The target is an ArsR family transcriptional regulator from Halobacteria, or possibly one domain of it. Its binding site is a largely helical surface that brings together residues from both ends of the chain.

Target sequence: MADIQDDVFDALSNEQRRQLLFTLVEYEESIDIDSPPDGFDGGQGAIVERYHVHLPKLADYGFIEWDPQTNVVEEGPRFETIRSVLRLLLENRETLPATLA

The starting design is a 93-residue minibinder: PTEYEIDLMFFDEALSVFERYLNDEITIEEAKKEINEVFEKYKYSKSAQMMKFIYGMLADGFTGKNEEKDKKLAKSLLDNFKFFKEEVKEEYQ

Predicted starting complex, target first:
Amino acid sequence: MADIQDDVFDALSNEQRRQLLFTLVEYEESIDIDSPPDGFDGGQGAIVERYHVHLPKLADYGFIEWDPQTNVVEEGPRFETIRSVLRLLLENRETLPATLA
Amino acid sequence: PTEYEIDLMFFDEALSVFERYLNDEITIEEAKKEINEVFEKYKYSKSAQMMKFIYGMLADGFTGKNEEKDKKLAKSLLDNFKFFKEEVKEEYQ
Repeated sequence: MADIQDDVFDALSNEQRRQLLFTLVEYEESIDIDSPPDGFDGGQGAIVERYHVHLPKLADYGFIEWDPQTNVVEEGPRFETIRSVLRLLLENRETLPATLA
Repeated sequence: PTEYEIDLMFFDEALSVFERYLNDEITIEEAKKEINEVFEKYKYSKSAQMMKFIYGMLADGFTGKNEEKDKKLAKSLLDNFKFFKEEVKEEYQ
């Protein structure tokens, strides 16, 4: 668990990963990442990064569970740790720099 | 002291700063100064490094111009720090 701090840091350092994690907190249910909610970048480059970098990285940290066959994304076994940070940020979003909001 | 003991000492000192601010024992400016001193004292603790990162994302929200908003932010940070203190304790059990 000494690495959880680094994992949280890395998860929150990228806009796509933040968006995915915020969506999970707000919806409190699974996401069909092939048909994501509004606001996800639909550009081909962003989609490739999502499937090849961001989903695998968040799954490796245990923050999400991603089923590559169905492309359903849901909270992972360690999501409660990152949820506490995400809720803090959402509750205080008016104070966040634009680059993190 | 062990890494665990250092982490707990960090959390106890950091929580005390927020609690004293929320109890009107210190001002927001004193609290901002004290929390930064706690981060520096424990700068080699992985817990302190992460909590400093989280604090740093929100610290500009402490304007000193709206006590209600300043206290709401401090309460949010206090609760978040308490959550991570418990995570550290659970990992050692």

All structures and binding changes here are computed from modelled interfaces, and none is measured.

At the start, the binder's third helix lays Met50, Phe53, Ile54, Met57 and Leu58 against a mostly nonpolar surface that includes target Val8, Phe9, Val85, Leu88 and Leu89. Binder Lys46 forms a salt bridge with target Asp6, and the fourth helix runs past target Thr81, Ser84 and Asn92. Each mutant is made from, and compared with, the best design so far, called the reference.

How does L58A, in the third helix, affect binding? Predicted binding is essentially unaltered. Leucine packs against target Leu88 and Leu96, while the shorter alanine reaches only Leu88. Binder Asn80 and Glu87 lose their contacts, but binder Ser76 gains a hydrogen bond to target Glu91, which may offset the losses. The starting design remains the reference.

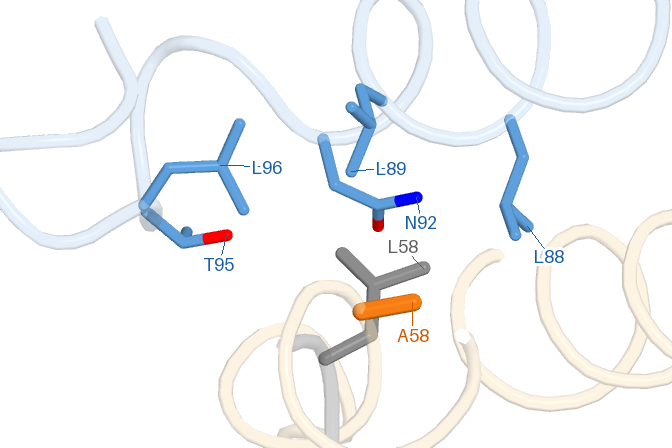
L58A is shown near target Leu88, Leu89 and Leu96, with the old side chain gray, the new one orange and target residues blue. Here and below, any dashes link polar atoms that lie close in one sampled model; the text follows the consensus of the predictions, so the two can differ.

Does E87L make this a better binder? No, it is predicted to be no different. The fourth-helix glutamate hydrogen-bonds to target Thr81, and leucine packs against that residue instead. Threonine offers both a hydroxyl and a methyl group, which may be why either partner serves. The substitution is not kept.

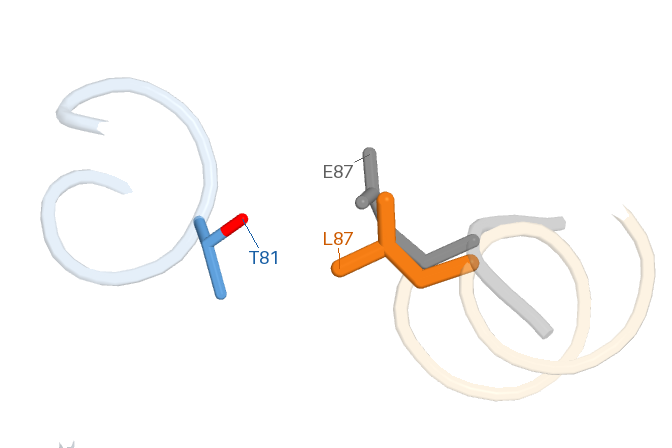
E87L is shown beside target Thr81.

What should we expect from K46Y together with S76Y? They are expected to diminish binding and are dropped. The mutant cannot be placed on the target with confidence. Tyrosine lacks the charge that pairs binder Lys46 with target Asp6, and it adds bulk where binder Ser76 only grazes target Leu88, Glu91 and Asn92. Either change could be responsible.

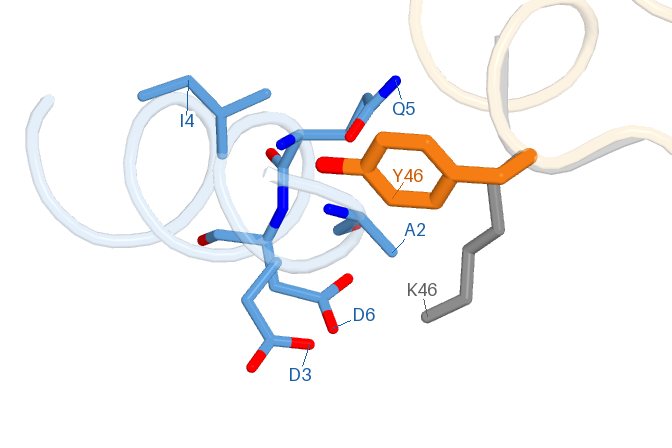
K46Y is laid onto the earlier design's pose, near target Asp3, Gln5 and Asp6.

Is the F83Y mutant an improvement over the reference? No, it is predicted to be on par. This fourth-helix phenylalanine lies against target Glu80, Thr81 and Ser84. Tyrosine retains only Ser84, and its hydroxyl gains no hydrogen bond, so the other contacts appear dispensable. Phenylalanine stays.

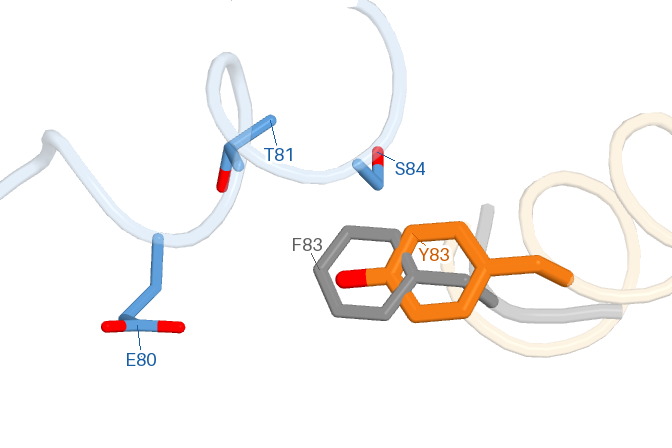
F83Y is shown with target Glu80, Thr81 and Ser84.

Is it true that L58P combined with E87L would favor binding? No, the pair is predicted to disfavor it and is discarded. No reliable bound arrangement emerges. Since E87L alone is tolerated, suspicion falls on the proline. It cannot donate a backbone hydrogen bond and may distort the third helix where it meets target Leu88 and Leu96.

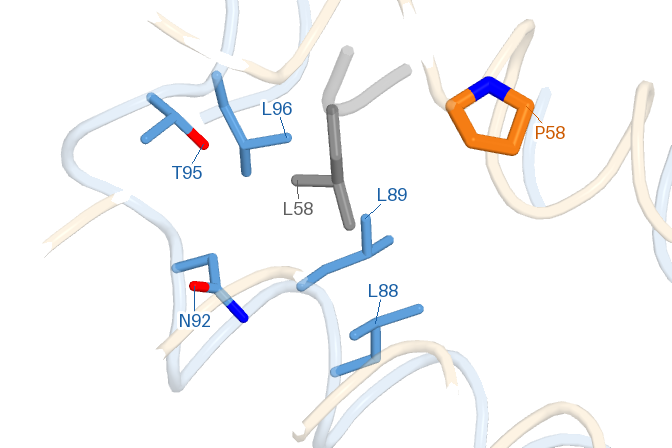
L58P is laid onto the earlier design's pose, near target Leu88, Leu89 and Leu96.

What does L73Q do to the strength of the complex? The model predicts nothing notable. Glutamine preserves this fourth-helix leucine's packing against target Asn92 and adds a hydrogen bond to target Thr95, a natural fit for these polar neighbors. Elsewhere, binder Ser76 gains a hydrogen bond to target Glu91 while binder Glu87 loses its bond to target Thr81. The reference stands.

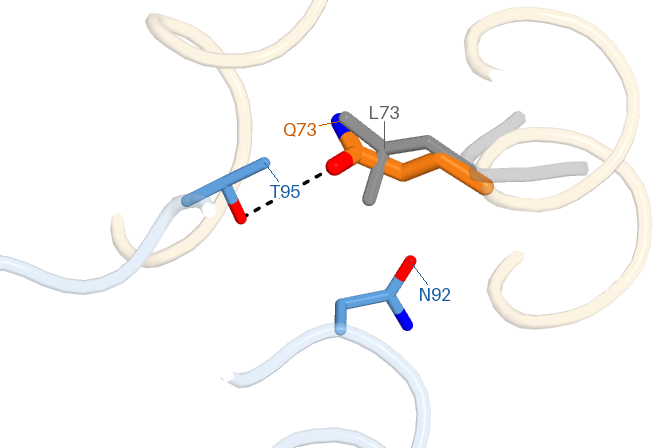
L73Q is shown with target Asn92 and Thr95.

How would you characterise the effect of L73S? Predicted binding suffers, so it is not kept. The model no longer settles on a trustworthy complex. Since glutamine is accepted, polarity alone is an unlikely cause. Serine may be too short to replace leucine's packing against target Asn92.

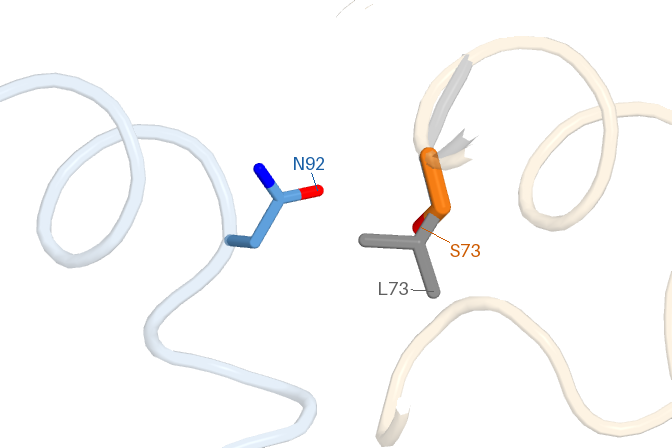
L73S is laid onto the earlier design's pose, beside target Asn92.

Does L73I give a better binder? No, the prediction is about the same, and leucine stays. Isoleucine rests against target Thr95 in place of Asn92. Binder Lys72 gains a hydrogen bond to the backbone of target Glu91, and binder Ser76 also bonds to that residue. A side chain of similar size seems to fit, though the added bonds bring no clear benefit.

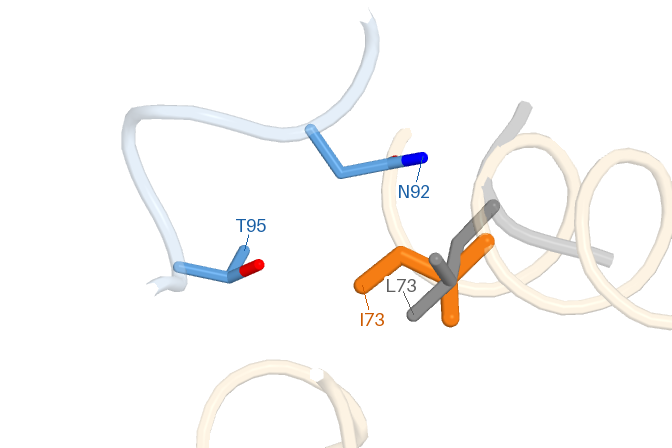
L73I is shown with target Asn92 and Thr95.

In short, what is the expected effect of F53I with L73Y? The pair is expected to diminish binding and is left behind. The mutant's placement is uncertain. Isoleucine removes the third-helix ring that packs against target Phe9, while tyrosine puts a large ring beside target Asn92. This mutant cannot separate the two effects.

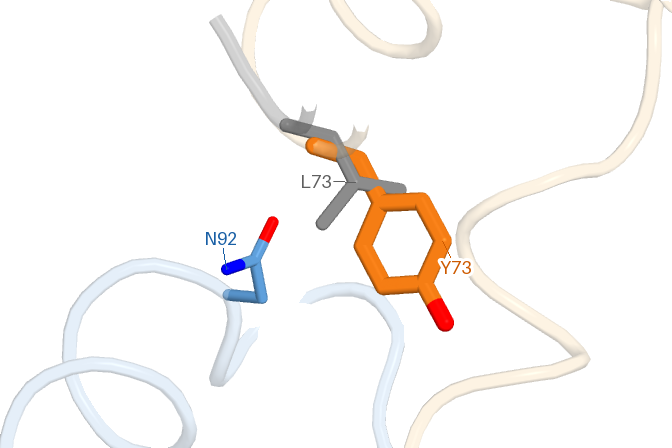
L73Y is shown beside target Asn92.

Is L73F on its own an improvement? No, it is a predicted step backward, again without a dependable complex, and leucine is retained. A ring here is thus enough to do harm, so tyrosine may have contributed to the previous result. The position facing target Asn92 seems to suit medium-sized side chains, with serine too small and aromatics too bulky.

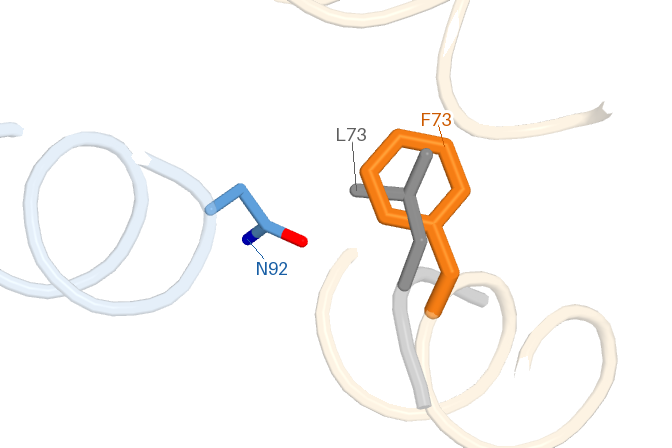
L73F is shown beside target Asn92.

Would S47V together with M57Q favor binding? No, the model says they would disfavor it, and neither is kept. It finds no convincing way to seat the mutant. In the third helix, Ser47 only brushes target Gln5, while Met57 packs against target Leu89 and Leu100. A polar amide among those leucines could be costly, but so could valine, whose branching suits helices poorly.

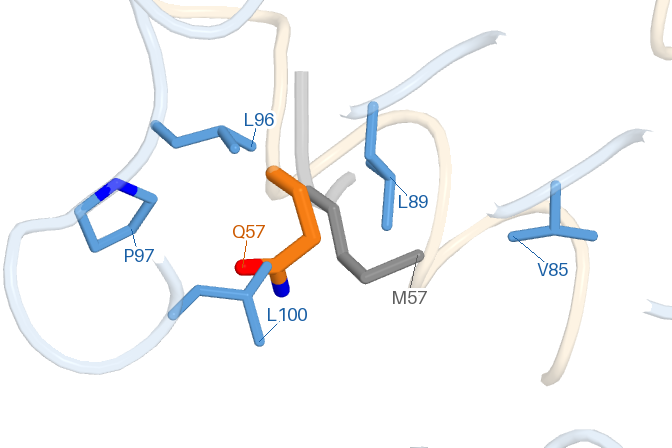
M57Q is shown with target Val85, Leu89, Leu96 and Leu100.

What do L15I and Q49R together do to the complex? They are predicted to strengthen it greatly, and this mutant becomes the reference. Position 15, in the first helix, has no consistent target contact before or after. Gln49, in the third helix, has none either, but arginine forms a salt bridge with target Asp6 and packs against target Phe9. Binder Lys46 also gains packing with target Asp3 and Gln5, and binder Phe53 with target Leu12.

Arginine's long, positively charged side chain suits an acid lying next to an aromatic ring. That makes it the likelier contributor, although neither substitution is tested alone.

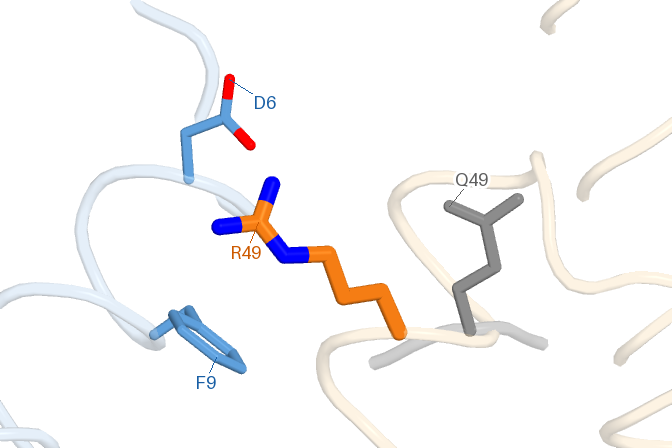
Q49R is shown with target Asp6 and Phe9.

How does L58V affect binding? Predicted binding suffers, and leucine stays. In this reference, leucine touches target Leu88 and Leu89, whereas valine reaches only Leu88. Binder Ser76, Leu77 and Asn80 gain contacts, but Arg49 loses target Asp6 and Phe9, and Lys46 no longer packs against Asp6. Because alanine is tolerated in the starting design, size alone is a weak explanation. Valine's branching may shift the helix, or the new reference may be more sensitive.

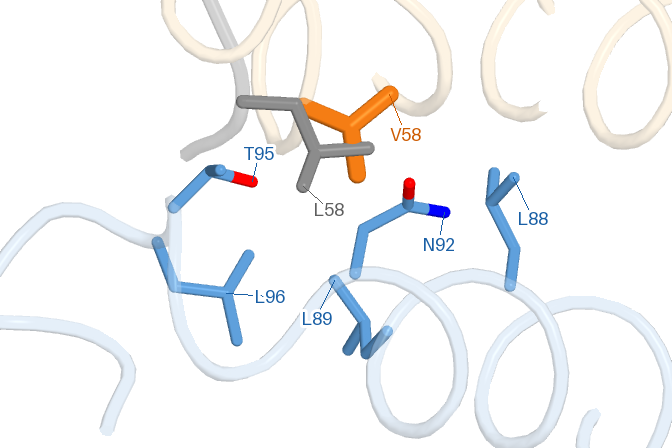
L58V is shown near target Leu88, Leu89 and Leu96.

Does L77F make this a better binder? No, it is predicted to be no different and is not adopted. The fourth-helix leucine scarcely reaches target Leu88, while the larger phenylalanine packs against it. Binder Leu58 also gains contact with target Asn92, but binder Arg49 slips off target Phe9, so the changes may cancel.

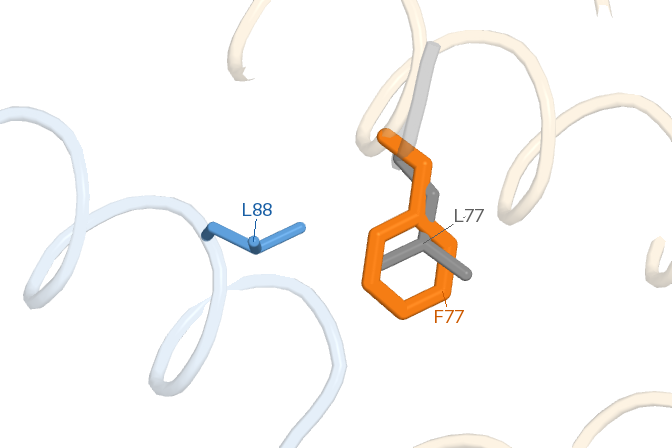
L77F is shown beside target Leu88.

What should we expect from E91K, near the end of the binder's fourth helix? It is expected to diminish binding, so glutamate stays. Glutamate packs against target Ile4, whereas lysine only skims target Asp3 and Gln5. Binder Lys46 loses its packing with Gln5, and binder Arg49 loses target Asp6 and Phe9. A positive charge might seem right for this acidic stretch, but lysine makes no salt bridge and apparently unsettles the existing contacts.

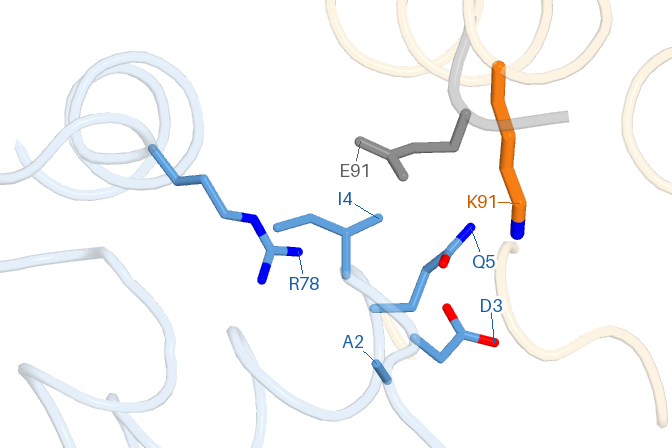
E91K is shown near target Asp3, Ile4 and Gln5.

Is the F53L mutant an improvement over the reference? Yes, it is a predicted improvement and becomes the new reference. Leucine packs against target Phe9 and Leu12 just as phenylalanine does, and binder Met57 loses its contact with target Leu100. The contacts do not explain the gain, though a smaller nonpolar side chain may sit more comfortably here.

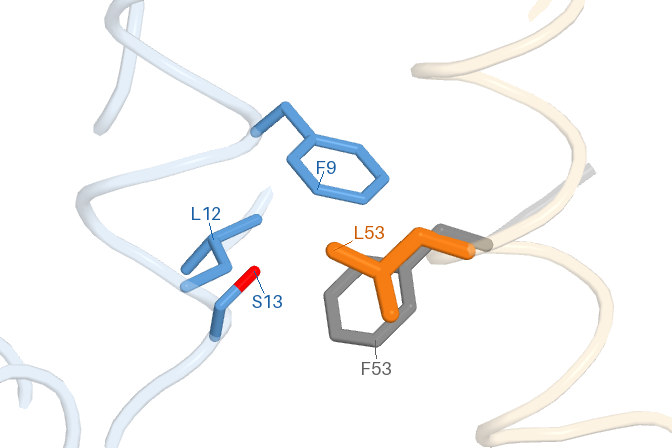
F53L is shown with target Phe9, Leu12 and Ser13.

Is it true that N80R would favor binding? Yes, the model says so, and the substitution is carried forward. The fourth-helix asparagine rests against target Leu88. Arginine instead hydrogen-bonds to target Ser84 and packs against Ser84 and Val85. Binder Ser76 now packs against Leu88, while binder Phe83 loses Ser84 and binder Glu87 loses its bond to target Thr81. Arginine's flexible carbon chain and polar tip plausibly suit this border between nonpolar and polar surface.

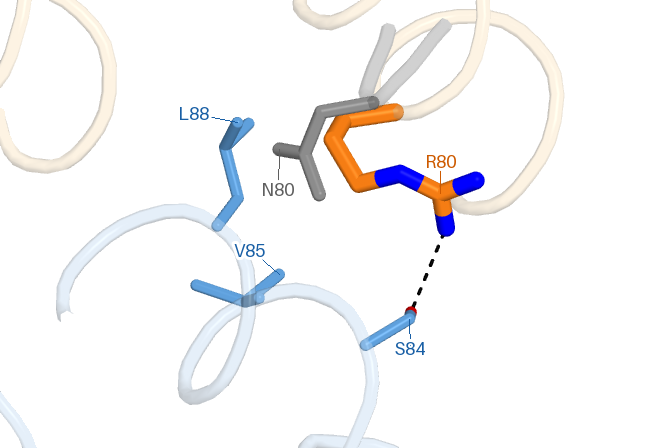
N80R is shown with target Ser84, Val85 and Leu88.

What does R80H do to the strength of the complex? It is predicted to weaken it sharply, so arginine stays. The model cannot confidently position this mutant. Histidine is shorter, stiffer and usually uncharged, and probably cannot reproduce arginine's contacts with target Ser84 and Val85. Since the short asparagine still allows a modelled complex, the ring's shape may also be a problem.

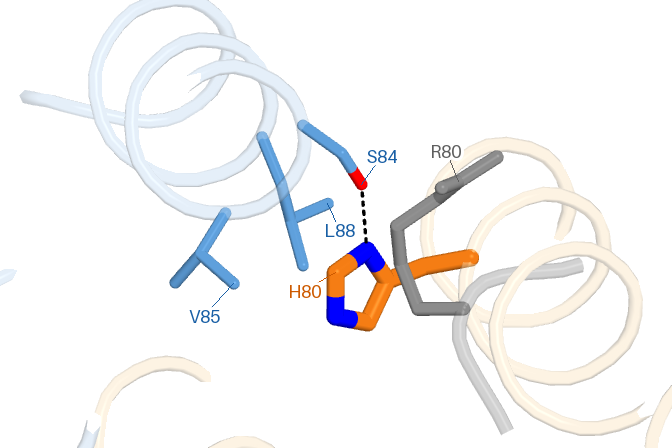
R80H is shown with target Ser84, Val85 and Leu88.

The best design overall carries L15I, Q49R, F53L and N80R. It is predicted to bind far better than the starting design, with a confidently modelled interface.

Final sequence: PTEYEIDLMFFDEAISVFERYLNDEITIEEAKKEINEVFEKYKYSKSARMMKLIYGMLADGFTGKNEEKDKKLAKSLLDRFKFFKEEVKEEYQ

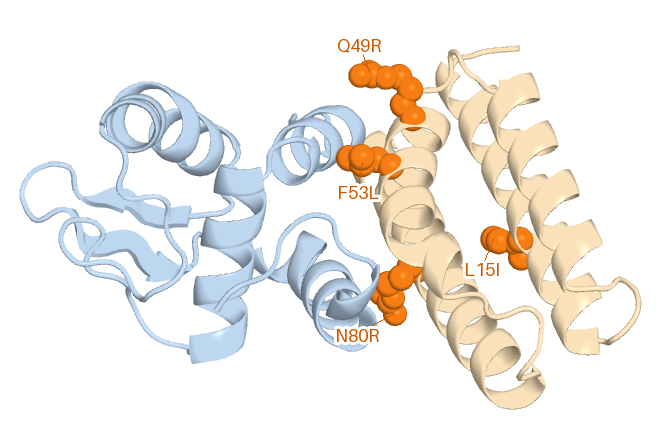
The whole final complex is shown with the target pale blue, the binder pale orange and the side chains that differ from the start as orange spheres.

For this target, the predictions favor a nonpolar core flanked by long, basic side chains. Binder Met50, Leu53, Ile54, Met57, Leu58 and Phe84 cover target Val8, Phe9, Leu12, Val85, Leu88 and Leu89, with leucine preferred to phenylalanine at position 53. On one flank, binder Lys46 pairs with target Asp3 and Asp6, and Arg49, introduced alongside Ile15, spans target Asp6 and Phe9. On the other, binder Arg80 meets target Ser84 and Val85. Binder Glu91 is preferred to lysine despite lying near target Asp3, and it packs against target Met1 and Ile4 and hydrogen-bonds to the Ile4 backbone.

Binder positions 77, 83 and 87 accept the alternatives tried without predicted gain, and position 73 favors a medium-sized side chain. The predictions argue against serine or aromatic rings at 73, valine and probably proline at 58, lysine at 91, and especially histidine at 80.